Nanobody substitutions against an MmcQ/YjbR family protein

A glutamate stands out from a helix of the target, a MmcQ/YjbR family DNA-binding protein, amid a largely hydrophobic surface. The binder is a nanobody, numbered sequentially along its chain rather than by an antibody scheme. All structures and binding effects here are inferred by computation, not observed.

Target sequence: MRTKSLCRVKDPDTVVVMCPLEEKELLIAAAPEIYYETDHYKGWPAVLVRIHAISTAELALRLERAFAMQAPKTVLKAWRKQSV

Starting binder: QVQLVESGGGLVQAGGSLRLSCAASGSNFTILIAGWYRQAPGKQRELVAVITASGRTYYADSVEGRSTISSDNAKNTVYLQLSSLKPEDTAVYYCNAIILRSGGRISIENYWGQGTQVTVSS

Here is the predicted structure of the unmutated complex.
Amino acid sequence: MRTKSLCRVKDPDTVVVMCPLEEKELLIAAAPEIYYETDHYKGWPAVLVRIHAISTAELALRLERAFAMQAPKTVLKAWRKQSV
Amino acid sequence: QVQLVESGGGLVQAGGSLRLSCAASGSNFTILIAGWYRQAPGKQRELVAVITASGRTYYADSVEGRSTISSDNAKNTVYLQLSSLKPEDTAVYYCNAIILRSGGRISIENYWGQGTQVTVSS
Repeated sequence: MRTKSLCRVKDPDTVVVMCPLEEKELLIAAAPEIYYETDHYKGWPAVLVRIHAISTAELALRLERAFAMQAPKTVLKAWRKQSV
Repeated sequence: QVQLVESGGGLVQAGGSLRLSCAASGSNFTILIAGWYRQAPGKQRELVAVITASGRTYYADSVEGRSTISSDNAKNTVYLQLSSLKPEDTAVYYCNAIILRSGGRISIENYWGQGTQVTVSS
């Protein structure tokens, strides 16, 4: 598997995290103080995250989901077997 | 301010085992996700294993069943146990982590270690 970015620091207050489009819409609707998008990212599977507004636990979950989105099928299979 | 240091590499005969360690040092940080990558001469760097903050683990096909990634959060250390080693496992192994820094301004940073050589002789 080639290395792919799970996230990218956009500026000191914002990280861009890979995210499915339907999930992004729900996150922005539920917590616009944390999650947003700009016109540049419309239609792109990534959400902008305000670092100072998100808890460490939620950020770790977002990164875990970003990895799962990009991982090969066999890696995802092992993921399910090793939960908790 | 955070540094990742790998250790545990070396020369081992085929069929043998090694335990690689990646110690994160510094203050006021949290490892959000960590992993091991490797690069053999003339090849692209490839994912070996990942461990998440929740403790879920992932393995590349090439090492599944022959490796275990784990963490000791109290020591900020991530381990990769390799077993049933083959000559094709010869590579430089790199630790990678996405780290939240919380001293002063909060930031998210991607760190790589310098690498540790694993050489498997037949």

That glutamate is target E64. Each trial modifies the incumbent, the best design so far, and position numbers refer to the binder.

Trial 1. The substitutions are R to L at position 56 and Y to D at position 59, both in CDR2. R56 forms a salt bridge with target E64, while Y59 grazes target V75. Predicted binding stays level with the incumbent, which is retained. The pose shifts, L56 rests on target W79, and D59 makes no steady contact. Hydrophobic packing may offset the lost bridge.

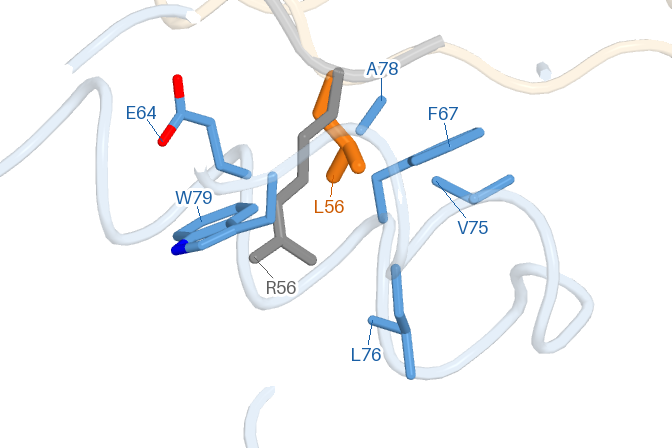
R to L at position 56 near target E64 and W79, with the old side chain gray, the new one orange and target residues blue. The close-ups each come from a single predicted structure, whose polar contacts are dashed; a bond that most other predictions lack is treated as absent in the text.

Trial 2. CDR2 takes R to Y at position 56 and Y to E at position 58. R56 pairs with target E64, and Y58 lies against target F67 and V75. The variant is expected to be an inferior binder and is dropped. No reliable pose emerges. Removing a positive charge while adding a negative one beside hydrophobic residues may be unfavorable.

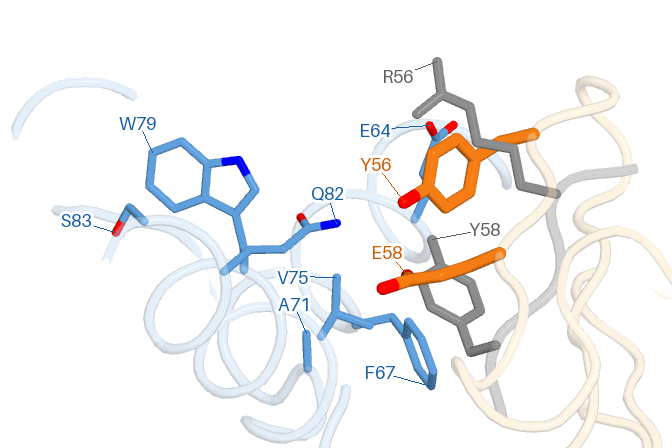
R to Y at position 56 and Y to E at position 58, with target E64, F67 and V75.

Trial 3. CDR3 takes I to T at position 106 and I to Y at position 108. I106 contacts target I51 and H52, and I108 contacts target V15 and L59. Modelled binding is far weaker, so the incumbent stays. The variant cannot be placed with confidence. Both substitutions bring hydroxyls to mostly nonpolar contacts, and tyrosine adds bulk, so either could be responsible.

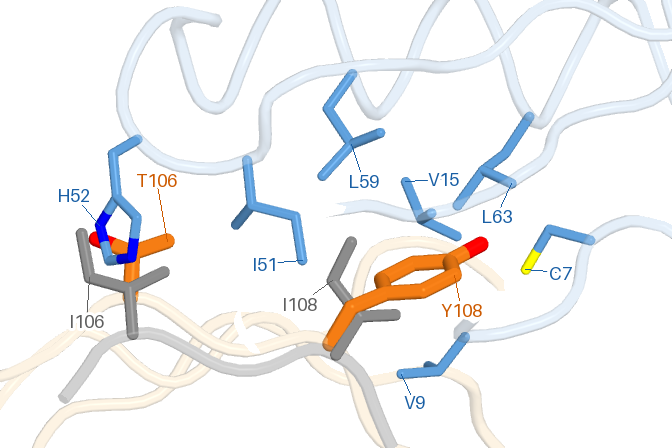
I to T at position 106 and I to Y at position 108, with target V15, I51, H52 and L59.

Trial 4. Y to E at position 58 is paired with I to V at position 106. The old residues touch target F67 and V75, and target I51 and H52, respectively. The prediction is that this variant binds much worse, and it is set aside. Its pose is uncertain. Exchanging an aromatic ring for a carboxylate is the more drastic change and the likelier cause.

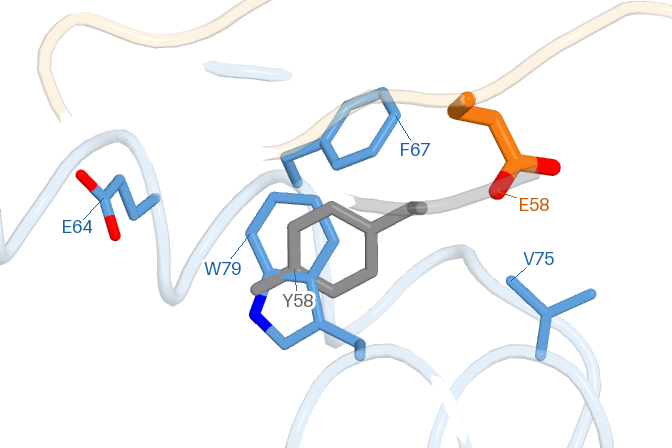
Y to E at position 58, with target F67, V75 and W79.

Trial 5. The sole substitution is L to Y at position 32 in CDR1, where leucine sits against target L59, A60 and L63. Affinity is estimated to be lower than the incumbent's, so leucine stays. The model settles on no clear pose. This nonpolar helix face may offer the tyrosine hydroxyl no partner.

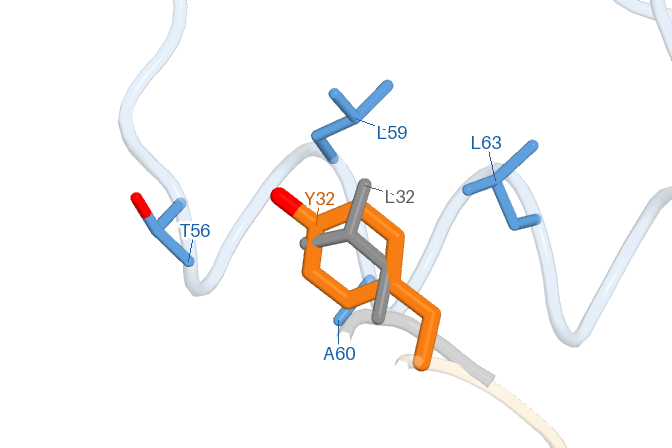
L to Y at position 32, with target L59, A60 and L63.

Trial 6. The substitutions are R to H at position 56 and Y to K at position 58, replacing a bridge to target E64 and a ring against target F67 and V75. Binding is expected to fall sharply, and neither is kept. No dependable pose results. Histidine is short and mostly neutral, and charged lysine probably suits the hydrophobic patch poorly.

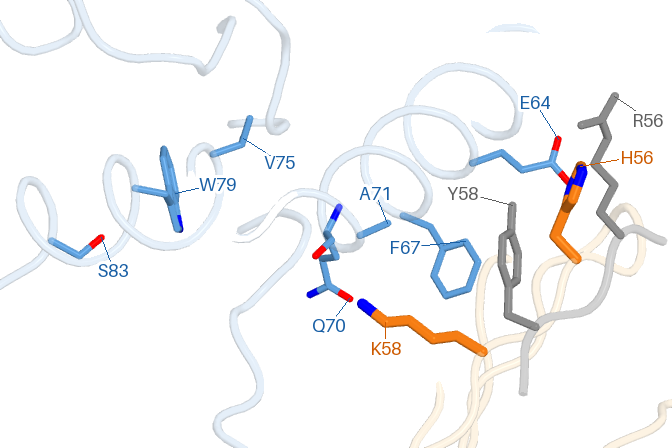
R to H at position 56 and Y to K at position 58, with target E64, F67 and V75.

Trial 7. L to G at position 32 removes the side chain facing target L59, A60 and L63. The variant is predicted to be a roughly equivalent binder, and the incumbent stands. In a shifted pose, G32 only brushes target A60 and L63, and binder T30 leaves target T56. Binder L100 reaches target L59 and A60, and binder I108 reaches target L63, so CDR3 seems to compensate.

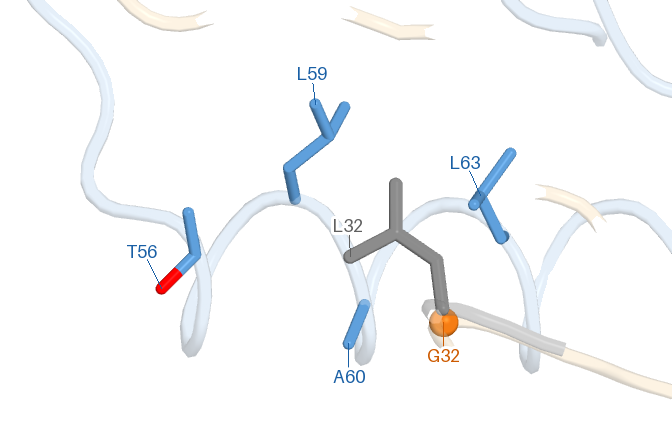
L to G at position 32, with target L59, A60 and L63.

Trial 8. The substitutions are S to R at position 54 in CDR2 and I to L at position 108. S54 hydrogen-bonds to target E64, and I108 touches target V15 and L59. Computed binding is stronger, and the variant becomes the incumbent. R54 forms a salt bridge with target E64, while L108 keeps target V15. Binder T57 gains a hydrogen bond to target Q82, binder L100 meets target I51, and binder R105 pairs with target D13. The added charge pairing plausibly helps, though neither substitution is tested alone.

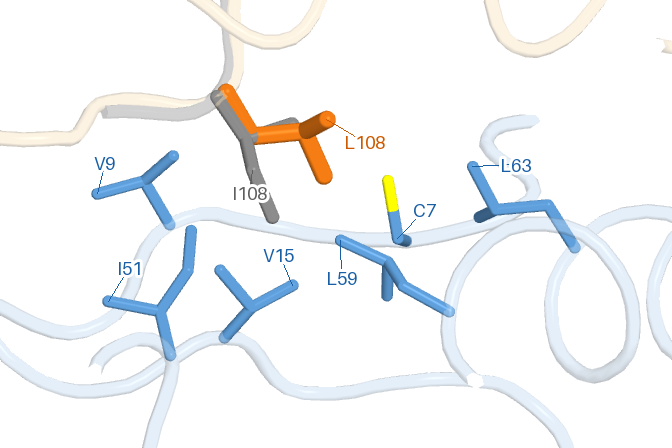
I to L at position 108, with target V15, I51 and L59.

Trial 9. T to Q at position 52 in CDR2 accompanies I to Y at position 106. T52 hydrogen-bonds to target E64 and nestles against it and target W79, while I106 touches target I51 and H52. The model suggests much worse binding, and the pair is discarded. The pose is unresolved. Both replacements are larger and may crowd the interface.

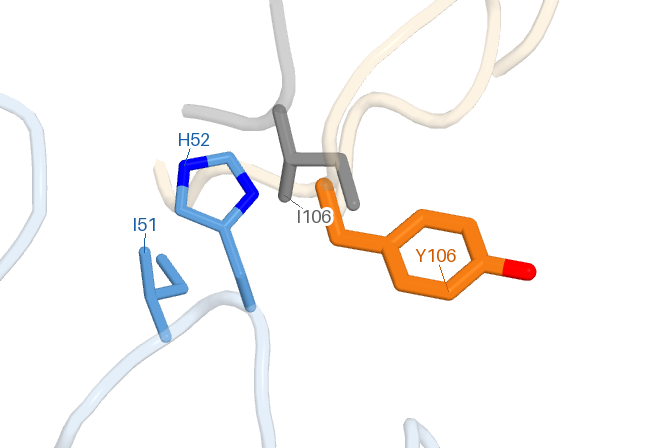
I to Y at position 106, with target I51 and H52.

Trial 10. CDR2 takes V to G at position 50 and T to S at position 57. V50 contacts target F67, and T57 hydrogen-bonds to target Q82 through backbone and side chain. Estimated affinity is far lower, leaving the incumbent in place. No convincing pose is found. Serine retains a hydroxyl, so the loss of valine's packing or its support for the strand is the likelier problem.

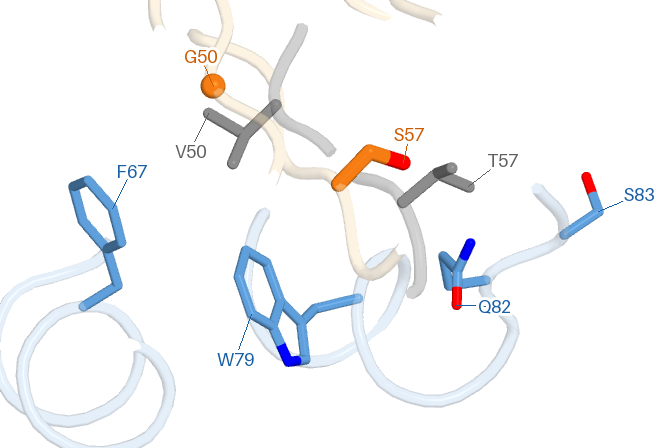
V to G at position 50 and T to S at position 57, with target F67 and Q82.

Trial 11. The substitution is T to S at position 30 in CDR1, where threonine leans on target T56. Binding is expected to increase, and this becomes the incumbent. S30 hardly touches target T56, but binder L32 gains target A60, and binder I33 and I98 gain target L63. The bridge from binder R105 to target D13 is lost. Removing a methyl group may let neighboring residues settle against the helix.

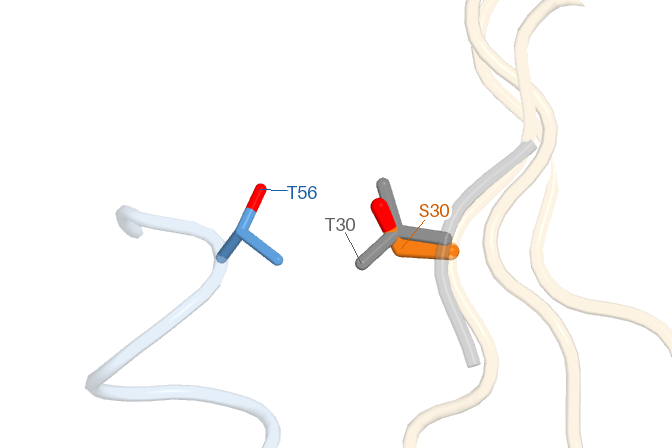
T to S at position 30, with target T56.

Trial 12. CDR2 takes A to Y at position 53 and R to N at position 54. A53 grazes target A60, and R54 bridges to target E64. The result is predicted to be a poorer binder and is not kept. Y53 covers target T56, A57 and A60, but N54 only skims the helix. Binder Y37 gains target M1, while binder L32, I33 and I98 lose target A60, F67 and L63, respectively. The new packing apparently cannot repay these losses and the missing bridge.

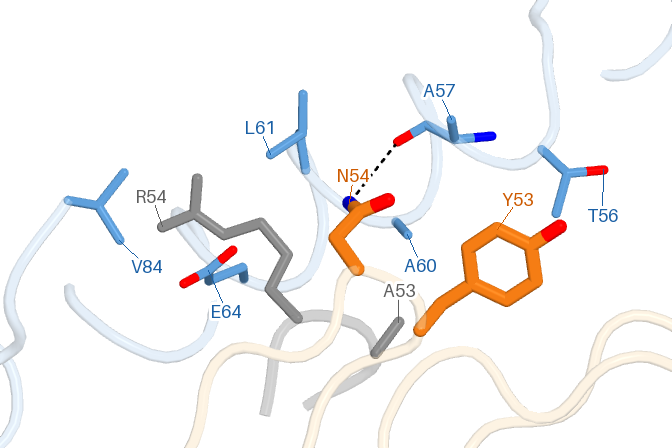
A to Y at position 53 and R to N at position 54, with target T56, A57, A60 and E64.

Trial 13. R to S at position 54 comes with I to V at position 106. R54 pairs with target E64, and I106 touches target I51 and H52. Modelled binding is weaker, so the incumbent remains. V106 keeps both partners, while S54 offers target E64 a hydrogen bond in place of the salt bridge. Binder R105 regains target D13, and binder I33 loses target L63. The lost charge at position 54 is the more likely cause.

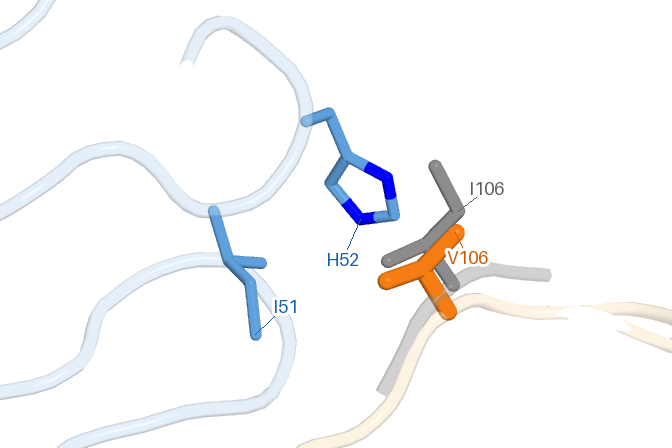
I to V at position 106, with target I51 and H52.

Trial 14. The substitutions are T to K at position 52 and L to V at position 108. T52 hydrogen-bonds to target E64, and L108 lies on target V15 and L59. The variant is predicted to bind far worse and is dropped. It has no well-defined pose. Despite its complementary charge, lysine may be too long here, and valine may be too short.

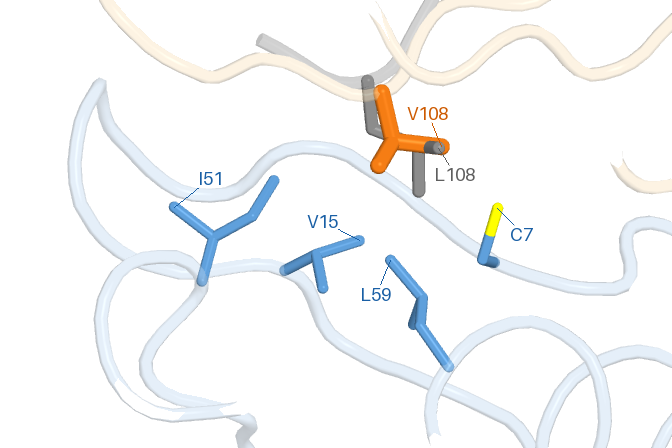
L to V at position 108, with target V15 and L59.

Trial 15. L to F at position 32 is combined with I to P at position 106. L32 touches target L59, A60 and L63, and I106 touches target I51 and H52. Affinity is estimated to be higher, making this the incumbent. The pose shifts: F32 adds target T56 to leucine's partners, P106 sits on target D13, V15 and I51, and binder R54 lies along target A60, L61 and E64. Binder L47 and Y58 leave target F67, and binder T57 loses a hydrogen bond to target Q82. A broad ring without a hydroxyl may suit the helix, and proline may stiffen CDR3, but their contributions cannot be separated.

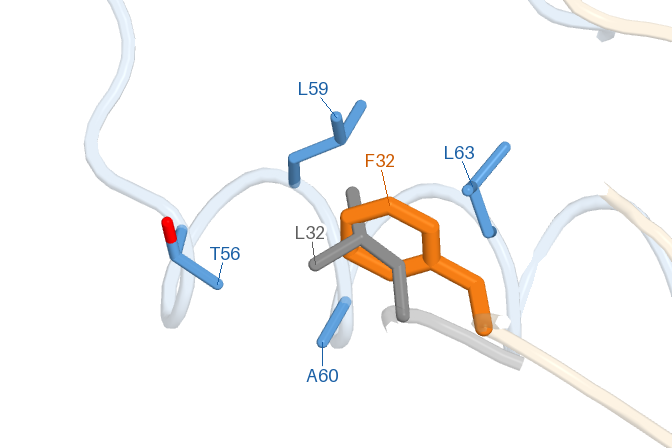
L to F at position 32, with target T56, L59, A60 and L63.

Trial 16. The substitutions are F to V at position 32 and R to Y at position 54. F32 spans target T56, L59, A60 and L63, while R54 runs along the helix and bridges to target E64. Binding is expected to decrease greatly, and the incumbent holds. The pose is indeterminate. Since even glycine is tolerated at position 32 in trial 7, losing arginine may matter more.

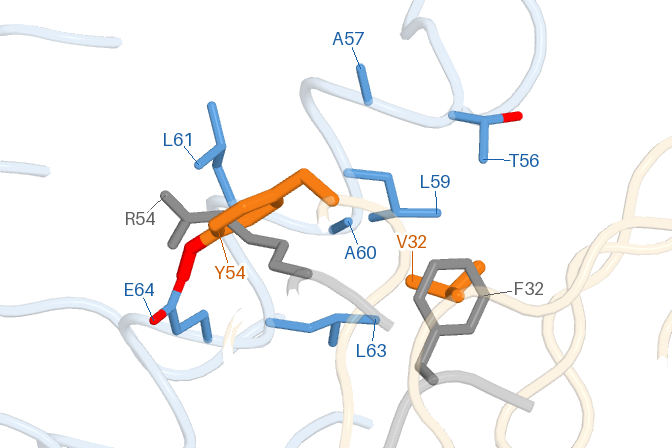
F to V at position 32 and R to Y at position 54, with target L59, A60, L63 and E64.

Trial 17. CDR3 takes R to L at position 105 and L to Y at position 108. R105 brushes target V9 and P12, and L108 contacts target V15 and L63. The variant is computed to be a far inferior binder and is discarded. No trustworthy pose appears. As in trial 3, tyrosine may fit poorly at position 108, though it is never tested alone.

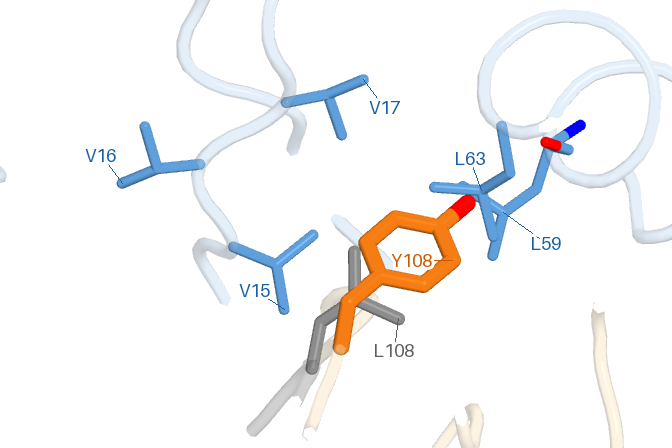
L to Y at position 108, with target V15, L59 and L63.

Trial 18. I to L at position 33 in CDR1 accompanies P to E at position 106. I33 touches target L63, E64 and F67, and P106 touches target D13, V15 and I51. Predicted binding is much weaker, and neither is kept. The binder adopts a different pose, with L33 retaining only target L63 and E106 making no lasting contact. Target D13 may repel the glutamate, and leucine's different branching may also cost packing.

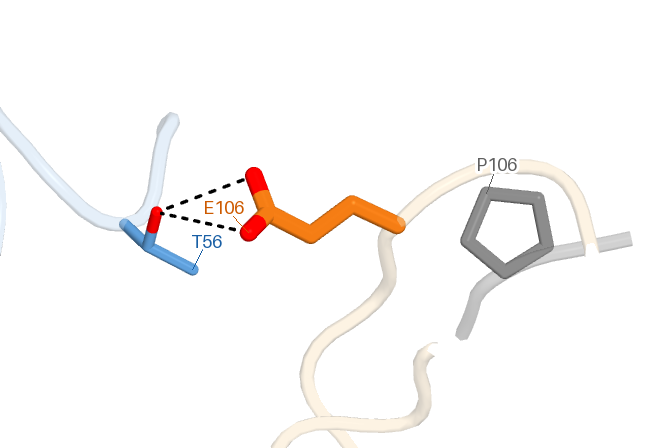
P to E at position 106, with target T56 and the old binder laid onto the new pose.

Trial 19. The substitutions are R to H at position 56 and P to Y at position 106. R56 bridges to target E64 and rests on target W79, while P106 contacts target D13, V15 and I51. The model points to far worse binding, so the incumbent stays. The pose is uncertain. Histidine probably loses the bridge, and tyrosine may overfill proline's place.

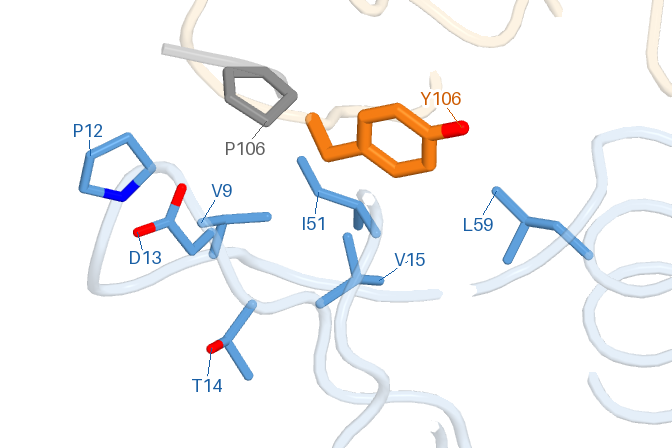
P to Y at position 106, with target D13, V15 and I51.

The best design overall comes from trial 15 and carries S30, F32, R54, P106 and L108. It is predicted to bind far better than the starting design, with a confidently modelled interface.

Final binder: QVQLVESGGGLVQAGGSLRLSCAASGSNFSIFIAGWYRQAPGKQRELVAVITARGRTYYADSVEGRSTISSDNAKNTVYLQLSSLKPEDTAVYYCNAIILRSGGRPSLENYWGQGTQVTVSS

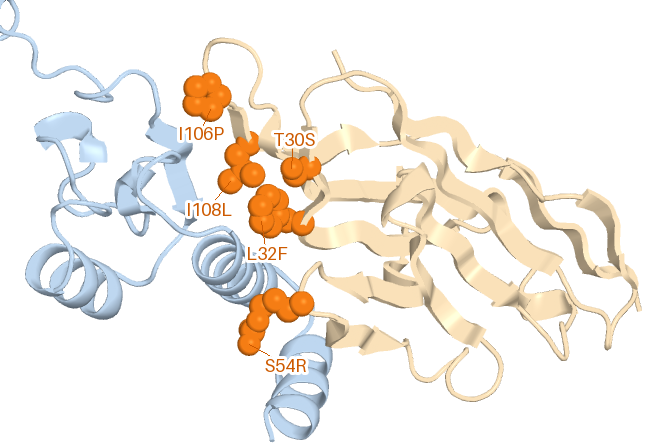
The final complex, with the target pale blue, the binder pale orange and side chains that differ from the start as orange spheres.

The predictions favor surrounding target E64 with a compact hydrogen-bonding threonine at position 52 and arginines at positions 54 and 56, although leucine at 56 is tolerated in one pairing. They favor hydrophobic cover nearby: F32 and I33 on the helix around target L63, V50 on target F67, and L100, P106 and L108 on the patch around target V15 and I51. Binder T57 and Y58 add hydrogen bonds and packing along the helix from target T74 to Q82, and serine is preferred to threonine at position 30.

The predictions disfavor tyrosine at position 32. On the less certain evidence of paired substitutions, they also argue against charges at position 58, long side chains at 52, glycine at 50, loss of arginine at 54, tyrosine at 106 or 108, and an acid at 106 beside target D13.